# Designing a minibinder for a YbhB/YbcL family protein

The starting design is a helical minibinder of 72 residues that sits against a surface made mostly of loops on its target, a YbhB/YbcL family Raf kinase inhibitor-like protein.

Target sequence: MATQVMALDITSPAFKDGERIPVKYTADGDDMSPPLNWSRVENASEYVLICDDPDAPGGTFTHWIMYNIPSGFTSLPAGVRQEEELDYGAIQSKNSMGNPGYNGPSPPPGKPHRYIFKLYALDARLNLPAGITKDQLLTAMKGHVIAEGSLTGIYGR

Starting design: RKITEEDLKNFDNNEQIRKYYVESYKEIGDPELFLEDLEKPFIIRGKNMGVDEEEAKKYARIIFERVKERAQ

Folding the sequences together gives this model.
Amino acid sequence: MATQVMALDITSPAFKDGERIPVKYTADGDDMSPPLNWSRVENASEYVLICDDPDAPGGTFTHWIMYNIPSGFTSLPAGVRQEEELDYGAIQSKNSMGNPGYNGPSPPPGKPHRYIFKLYALDARLNLPAGITKDQLLTAMKGHVIAEGSLTGIYGR
Amino acid sequence: RKITEEDLKNFDNNEQIRKYYVESYKEIGDPELFLEDLEKPFIIRGKNMGVDEEEAKKYARIIFERVKERAQ
């Protein structure tokens, strides 16, 4: 019997799923990451977090890539530092802005965009180096995801 | 984040940012509206760094001209 990918809950104390991201966490405000909480996945060896805007002009624009998140974590604070390597061992790739870590919404005027924070629980430590791309990360994760969930924020100008 | 020559270099060296702005320009279809939207983050960050509004707009206008050229 094939093992199914389980659902996990990921939330933010700053906004509800499907609701507007407070301006503090956008380019119009402080451009800092929102706080996140998630349900513990008992058999997780590590977590991966990716924030994408699928509605961006010219194709999906990635706002945050963070991997090697310790298995004991169930939250991230607001304002995670924009550094390639974090004190607790997590690693942040360059986002589509070219910076390590999070950069917030900056959509053009018009229809609000979706900003999807997706969390993956992995069954193994992948030992990936710093400096990998989103595509390299997604490829390395294949066959290792045991749970996933998403939180969507909306932001428009 | 500070408005600097580094922000202009990032635009010049980051294909995905350029694609984002060029496609946004085409999608909006109104150059004045695009420019007004582009100017906002420069004005906001400029105030935080003591840069007056007209100087902050100068950086946005440089990017605007580069976007228009690429959208041709």

The binder's second helix lies along target residues A56 to F61, with binder Y20 also hydrogen bonding to the backbone of target S106. From the third helix, D37 forms a salt bridge with target R157, and I44 rests against target D28. All structures and binding effects here are computed, and none has been checked by experiment.

## P41L

What happens when leucine replaces a proline in the binder's third helix?

Result: P41L increases predicted affinity and enters the working design. Proline has no steady target contact, whereas leucine grazes target A27, S106 and R157, although binder S24 loses contact with target P57. Added nonpolar surface or a more regular helix may explain the gain.

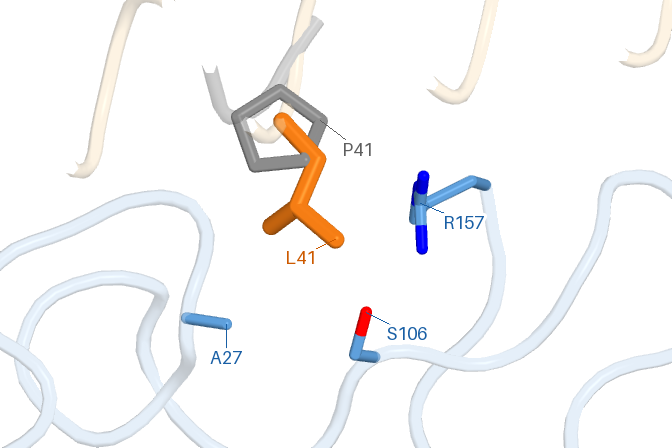
P41L near target A27, S106 and R157, with the old side chain gray, the new one orange and target residues blue. Dashes in these pictures mark polar contacts in a single prediction; the text goes by what most predictions agree on, which may be fewer bonds.

## I44L and R45E

How does the binder respond to leucine at 44 together with a charge reversal at 45?

Result: With I44L and R45E, predicted affinity decreases sharply. Beforehand, I44 meets target D28 and R45 brushes target M97; afterward, the binder cannot be placed reliably. This candidate alone cannot separate the replacements.

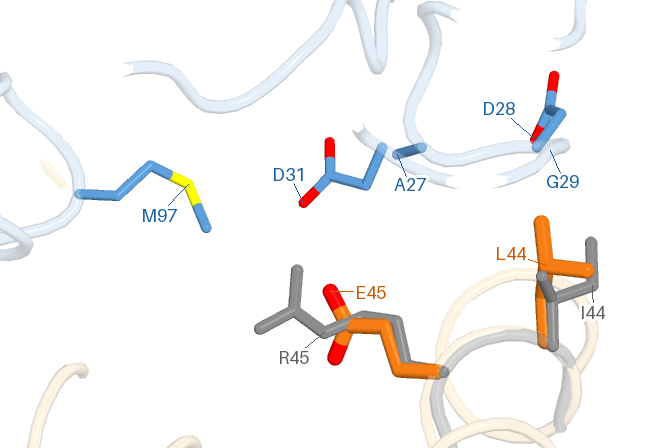
I44L and R45E laid onto the earlier pose, near target D28, D31 and M97.

## R45E

What does the charge reversal do by itself?

Result: R45E alone greatly decreases predicted affinity. Arginine's light contact with target M97 hardly explains why the binding position becomes uncertain. Glutamate may be repelled by the target's acidic loop, which carries D28, D30 and D31.

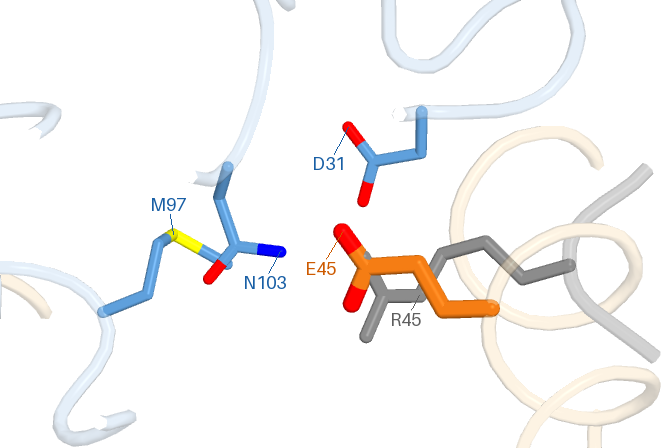
R45E with target D31, M97 and N103.

## N14F

How does an aromatic ring fare in the binder loop at position 14?

Result: Predicted affinity decreases with N14F. Asparagine hydrogen bonds to the backbone of target S96, which a phenylalanine side chain cannot do. That is a plausible cost, though the candidate yields no dependable arrangement to inspect.

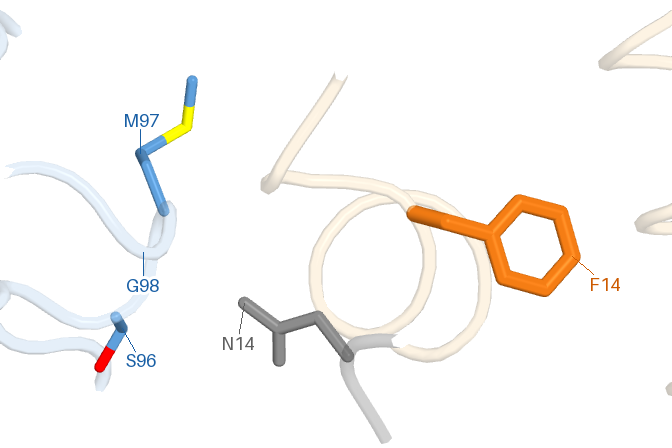
N14F laid onto the earlier pose, beside target S96, M97 and G98.

## L41I

Does the branching of the side chain at binder position 41 matter?

Result: L41I leaves predicted affinity about the same, so leucine stays. Isoleucine trades light contacts with target A27, S106 and R157 for firmer contact with R157, while binder Q16 loses contact with target F61. Either hydrophobic shape seems acceptable.

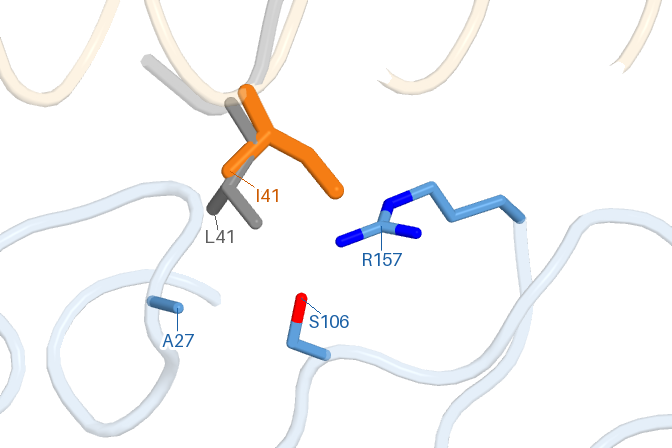
L41I with target A27, S106 and R157.

## D37F and N48R

What follows from placing phenylalanine at 37 and arginine at 48 in the third helix?

Result: Together, D37F and N48R greatly increase predicted affinity, and both join the working design. F37 gives up the salt bridge to target R157 but lies against target P107, P108, P109 and R157; proline rings offer good surfaces for an aromatic side chain.

Where N48 has no steady contact, R48 forms a salt bridge with target D31 and hydrogen bonds to the backbone of target A27 and G29. Elsewhere, binder Y20 gains contact with target P108, while binder Q16 loses its contacts with target T60 and F61. Either replacement could be driving the gain.

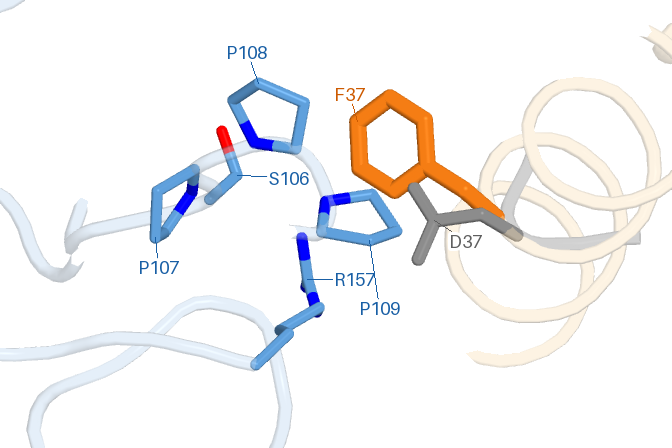
D37F with target P107, P108, P109 and R157.

## R48N

What if binder position 48 returns to asparagine while F37 stays?

Result: R48N decreases predicted affinity, so arginine is retained. The salt bridge to target D31 and the backbone hydrogen bonds disappear, which probably accounts for the loss. The drop is smaller than the earlier joint gain, suggesting that F37 also contributes.

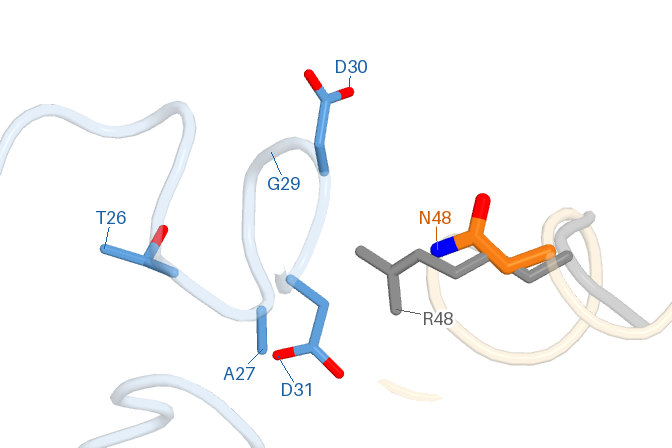
R48N with target A27, G29, D30 and D31.

## I44A

What is the effect of trimming binder I44 to a methyl side chain?

Result: Predicted affinity increases with I44A, which is carried forward. Alanine still meets target D28, and binder R48 gains contact with target D30, although binder R45 eases away from target M97. A smaller side chain may let the helix settle better against the acidic loop.

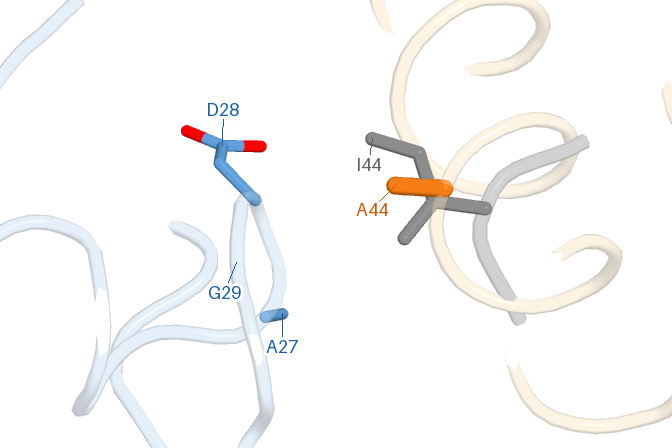
I44A with target A27, D28 and G29.

## L41Q

How does a polar side chain compare with leucine at binder position 41?

Result: L41Q decreases predicted affinity. In place of leucine's glancing contacts, glutamine hydrogen bonds to the backbone and side chain of target S106. However, binder N14 loses its bond to target M97, and binder A44 loses contact with target D28. The new hydrogen bonds may not repay those losses and the cost of stripping water from an amide.

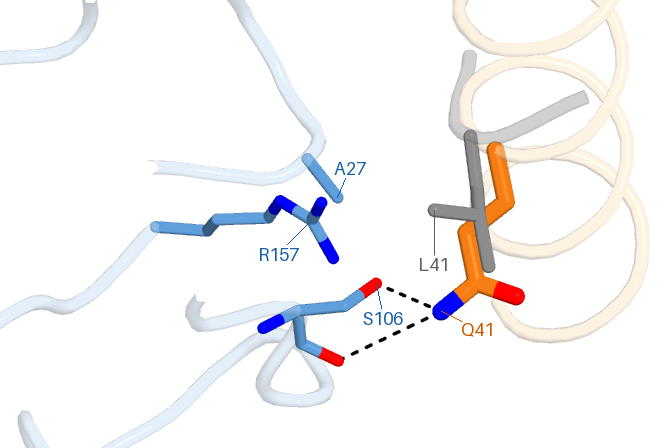
L41Q with target A27, S106 and R157.

## Q16T and R45D

What do threonine at 16 and aspartate at 45 do to the binder together?

Result: Q16T with R45D brings a large decrease in predicted affinity. In the working design, Q16 hydrogen bonds to target S96 and R45 skims target M97. The candidate has no trustworthy placement, so contacts cannot apportion the loss.

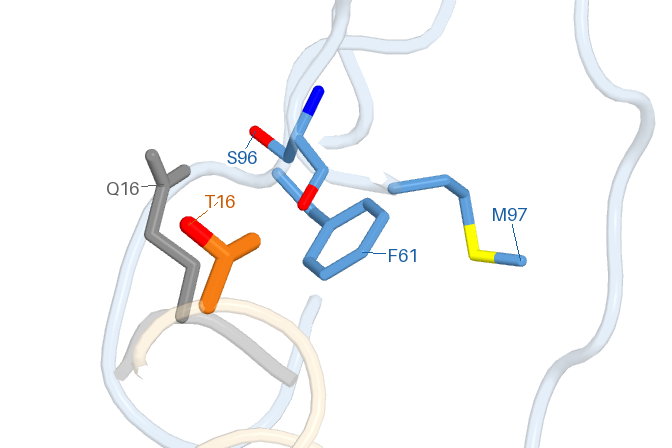
Q16T laid onto the earlier pose, near target F61, S96 and M97.

## R45D

What happens with aspartate at 45 when binder Q16 is left alone?

Result: Predicted affinity decreases steeply with R45D. The faint contact with target M97 gives way to an uncertain binding position. Both acidic replacements behave alike, consistent with repulsion from the acidic loop, loss of arginine's attraction to it, or both.

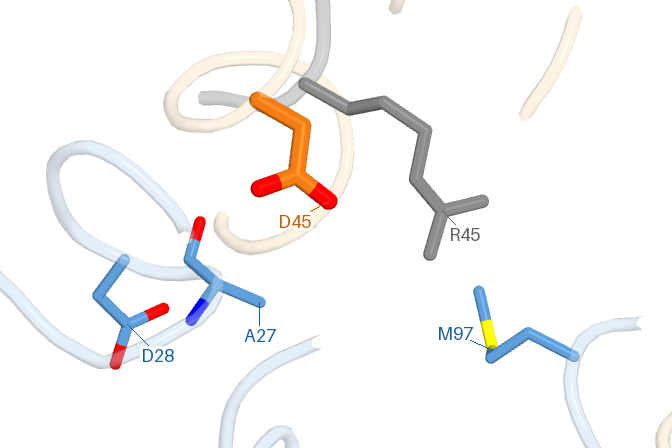
R45D laid onto the earlier pose, near target A27, D28 and M97.

## M49H

Does histidine in place of binder M49 make a difference?

Result: Predicted affinity is essentially unchanged by M49H, and methionine stays. Neither side chain makes steady contact with the target, which probably explains the indifference.

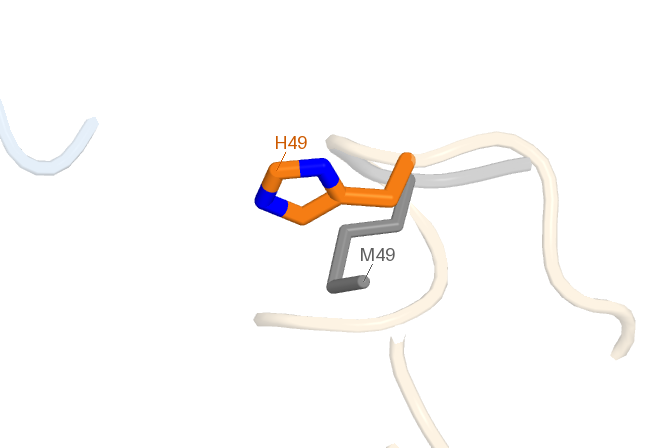
M49H, with no target residue close enough to draw.

## Q16T

What does threonine at binder position 16 do on its own?

Result: Q16T decreases predicted affinity. Threonine touches target F61 and S96, and binder I17 also gains contact with F61, but the hydrogen bond to S96 is gone. Glutamine's longer polar reach appears to be worth more than the added packing.

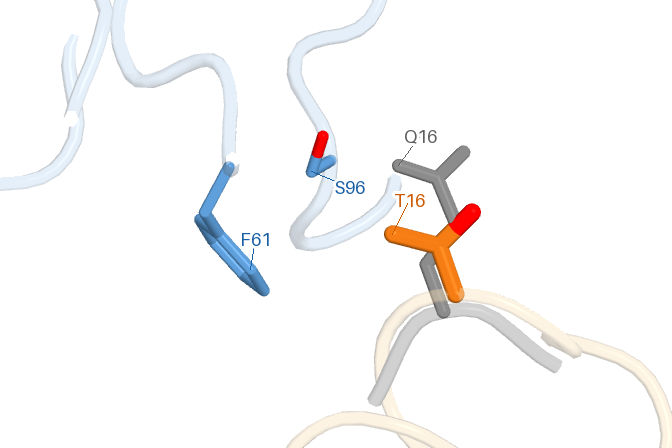
Q16T with target F61 and S96.

## N10A and R45D

How does aspartate at 45 behave alongside alanine at 10, in the binder's first helix?

Result: Combining N10A and R45D strongly decreases predicted affinity. N10 has no steady target contact in the working design, R45 only grazes target M97, and the candidate cannot be positioned with confidence. R45D alone suffices for a large loss, so the effect of N10A remains unknown.

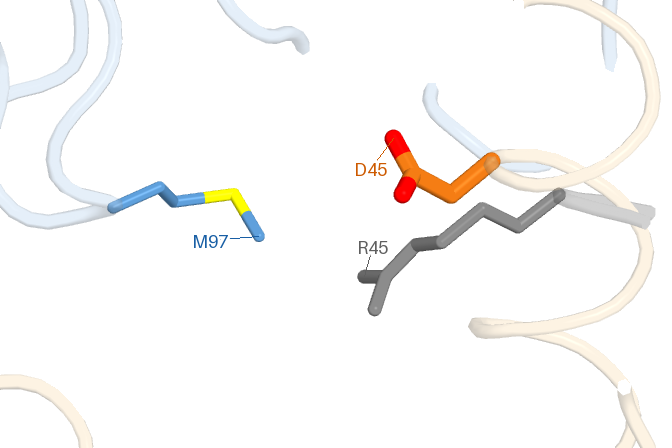
R45D with target M97.

## Y20L and A44K

What comes of exchanging the binder's tyrosine at 20 for leucine and its alanine at 44 for lysine?

Result: Y20L with A44K decreases predicted affinity by a wide margin. L20 keeps contact with target P57 and F61 but loses target A56, P108 and the backbone hydrogen bond to S106. K44 adds a hydrogen bond to the backbone of target D28, yet binder R48 loses target D30 and binder I28 loses target P108. The missing ring and the added bulk at 44 could both matter, but neither is tested alone.

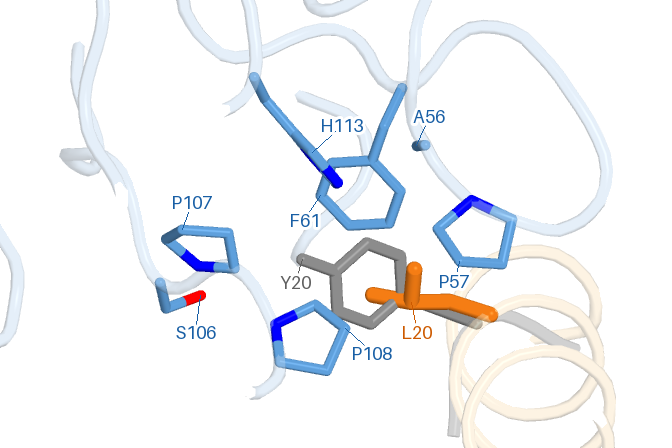
Y20L with target A56, P57, F61, S106 and P108.

## Q16T and F64L

What happens when threonine at 16 is paired with leucine at 64, in the binder's fourth helix?

Result: Predicted affinity decreases sharply with Q16T and F64L. T16 touches target F61 but no longer S96, binder N14 loses its bond to target M97, and binder I28 loses target P108. The drop exceeds that of Q16T alone, although position 64 has no steady target contact before or after. F64 may therefore support the binder's own fold.

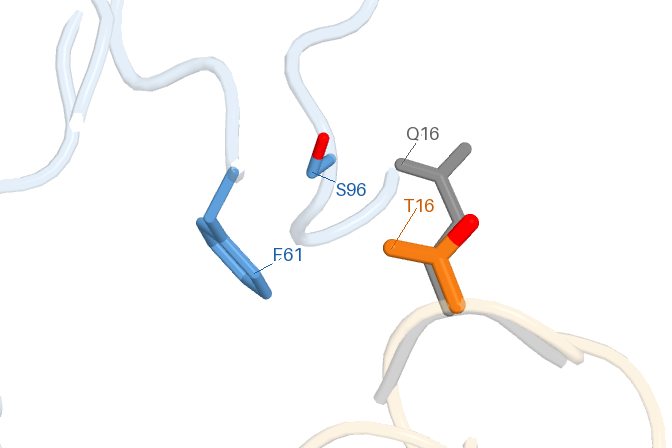
Q16T in the paired candidate, with target F61 and S96.

## The final design

The best design carries P41L, D37F, N48R and I44A, and its predicted affinity is far higher than that of the start. Its interface is modeled with confidence.

Final sequence: RKITEEDLKNFDNNEQIRKYYVESYKEIGDPELFLEFLEKLFIARGKRMGVDEEEAKKYARIIFERVKERAQ

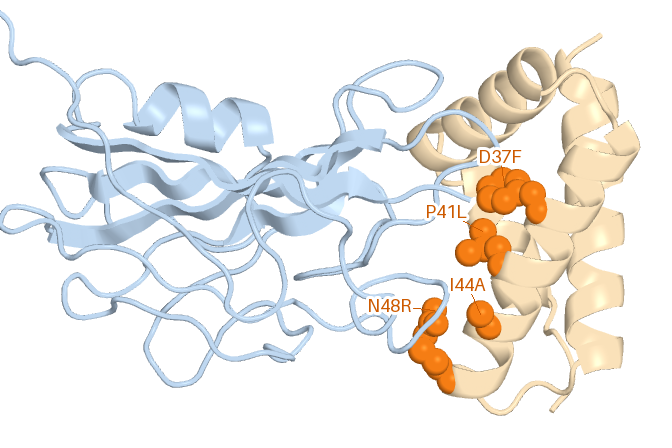
The final complex, with the target pale blue, the binder pale orange and side chains that differ from the start as orange spheres.

## What this target wants from a binder

The predictions favor aromatic side chains against the target's prolines: binder Y20 spans target P57 and P108, and binder F37 covers target P107 to P109, with nonpolar binder I28 and L33 alongside. For the target's acidic loop, they favor a binder with arginine at 48 reaching target D31, arginine retained at 45, and a small alanine at 44. Binder position 41 suits leucine or isoleucine, while the amides of binder N14 and Q16 supply hydrogen bonds around target S96 and M97.

The predictions argue most clearly against an acidic residue at binder position 45. They also disfavor proline or glutamine at 41, phenylalanine at 14 and threonine at 16. Y20L, A44K and F64L warrant caution as well, though the evidence against them comes only from paired replacements.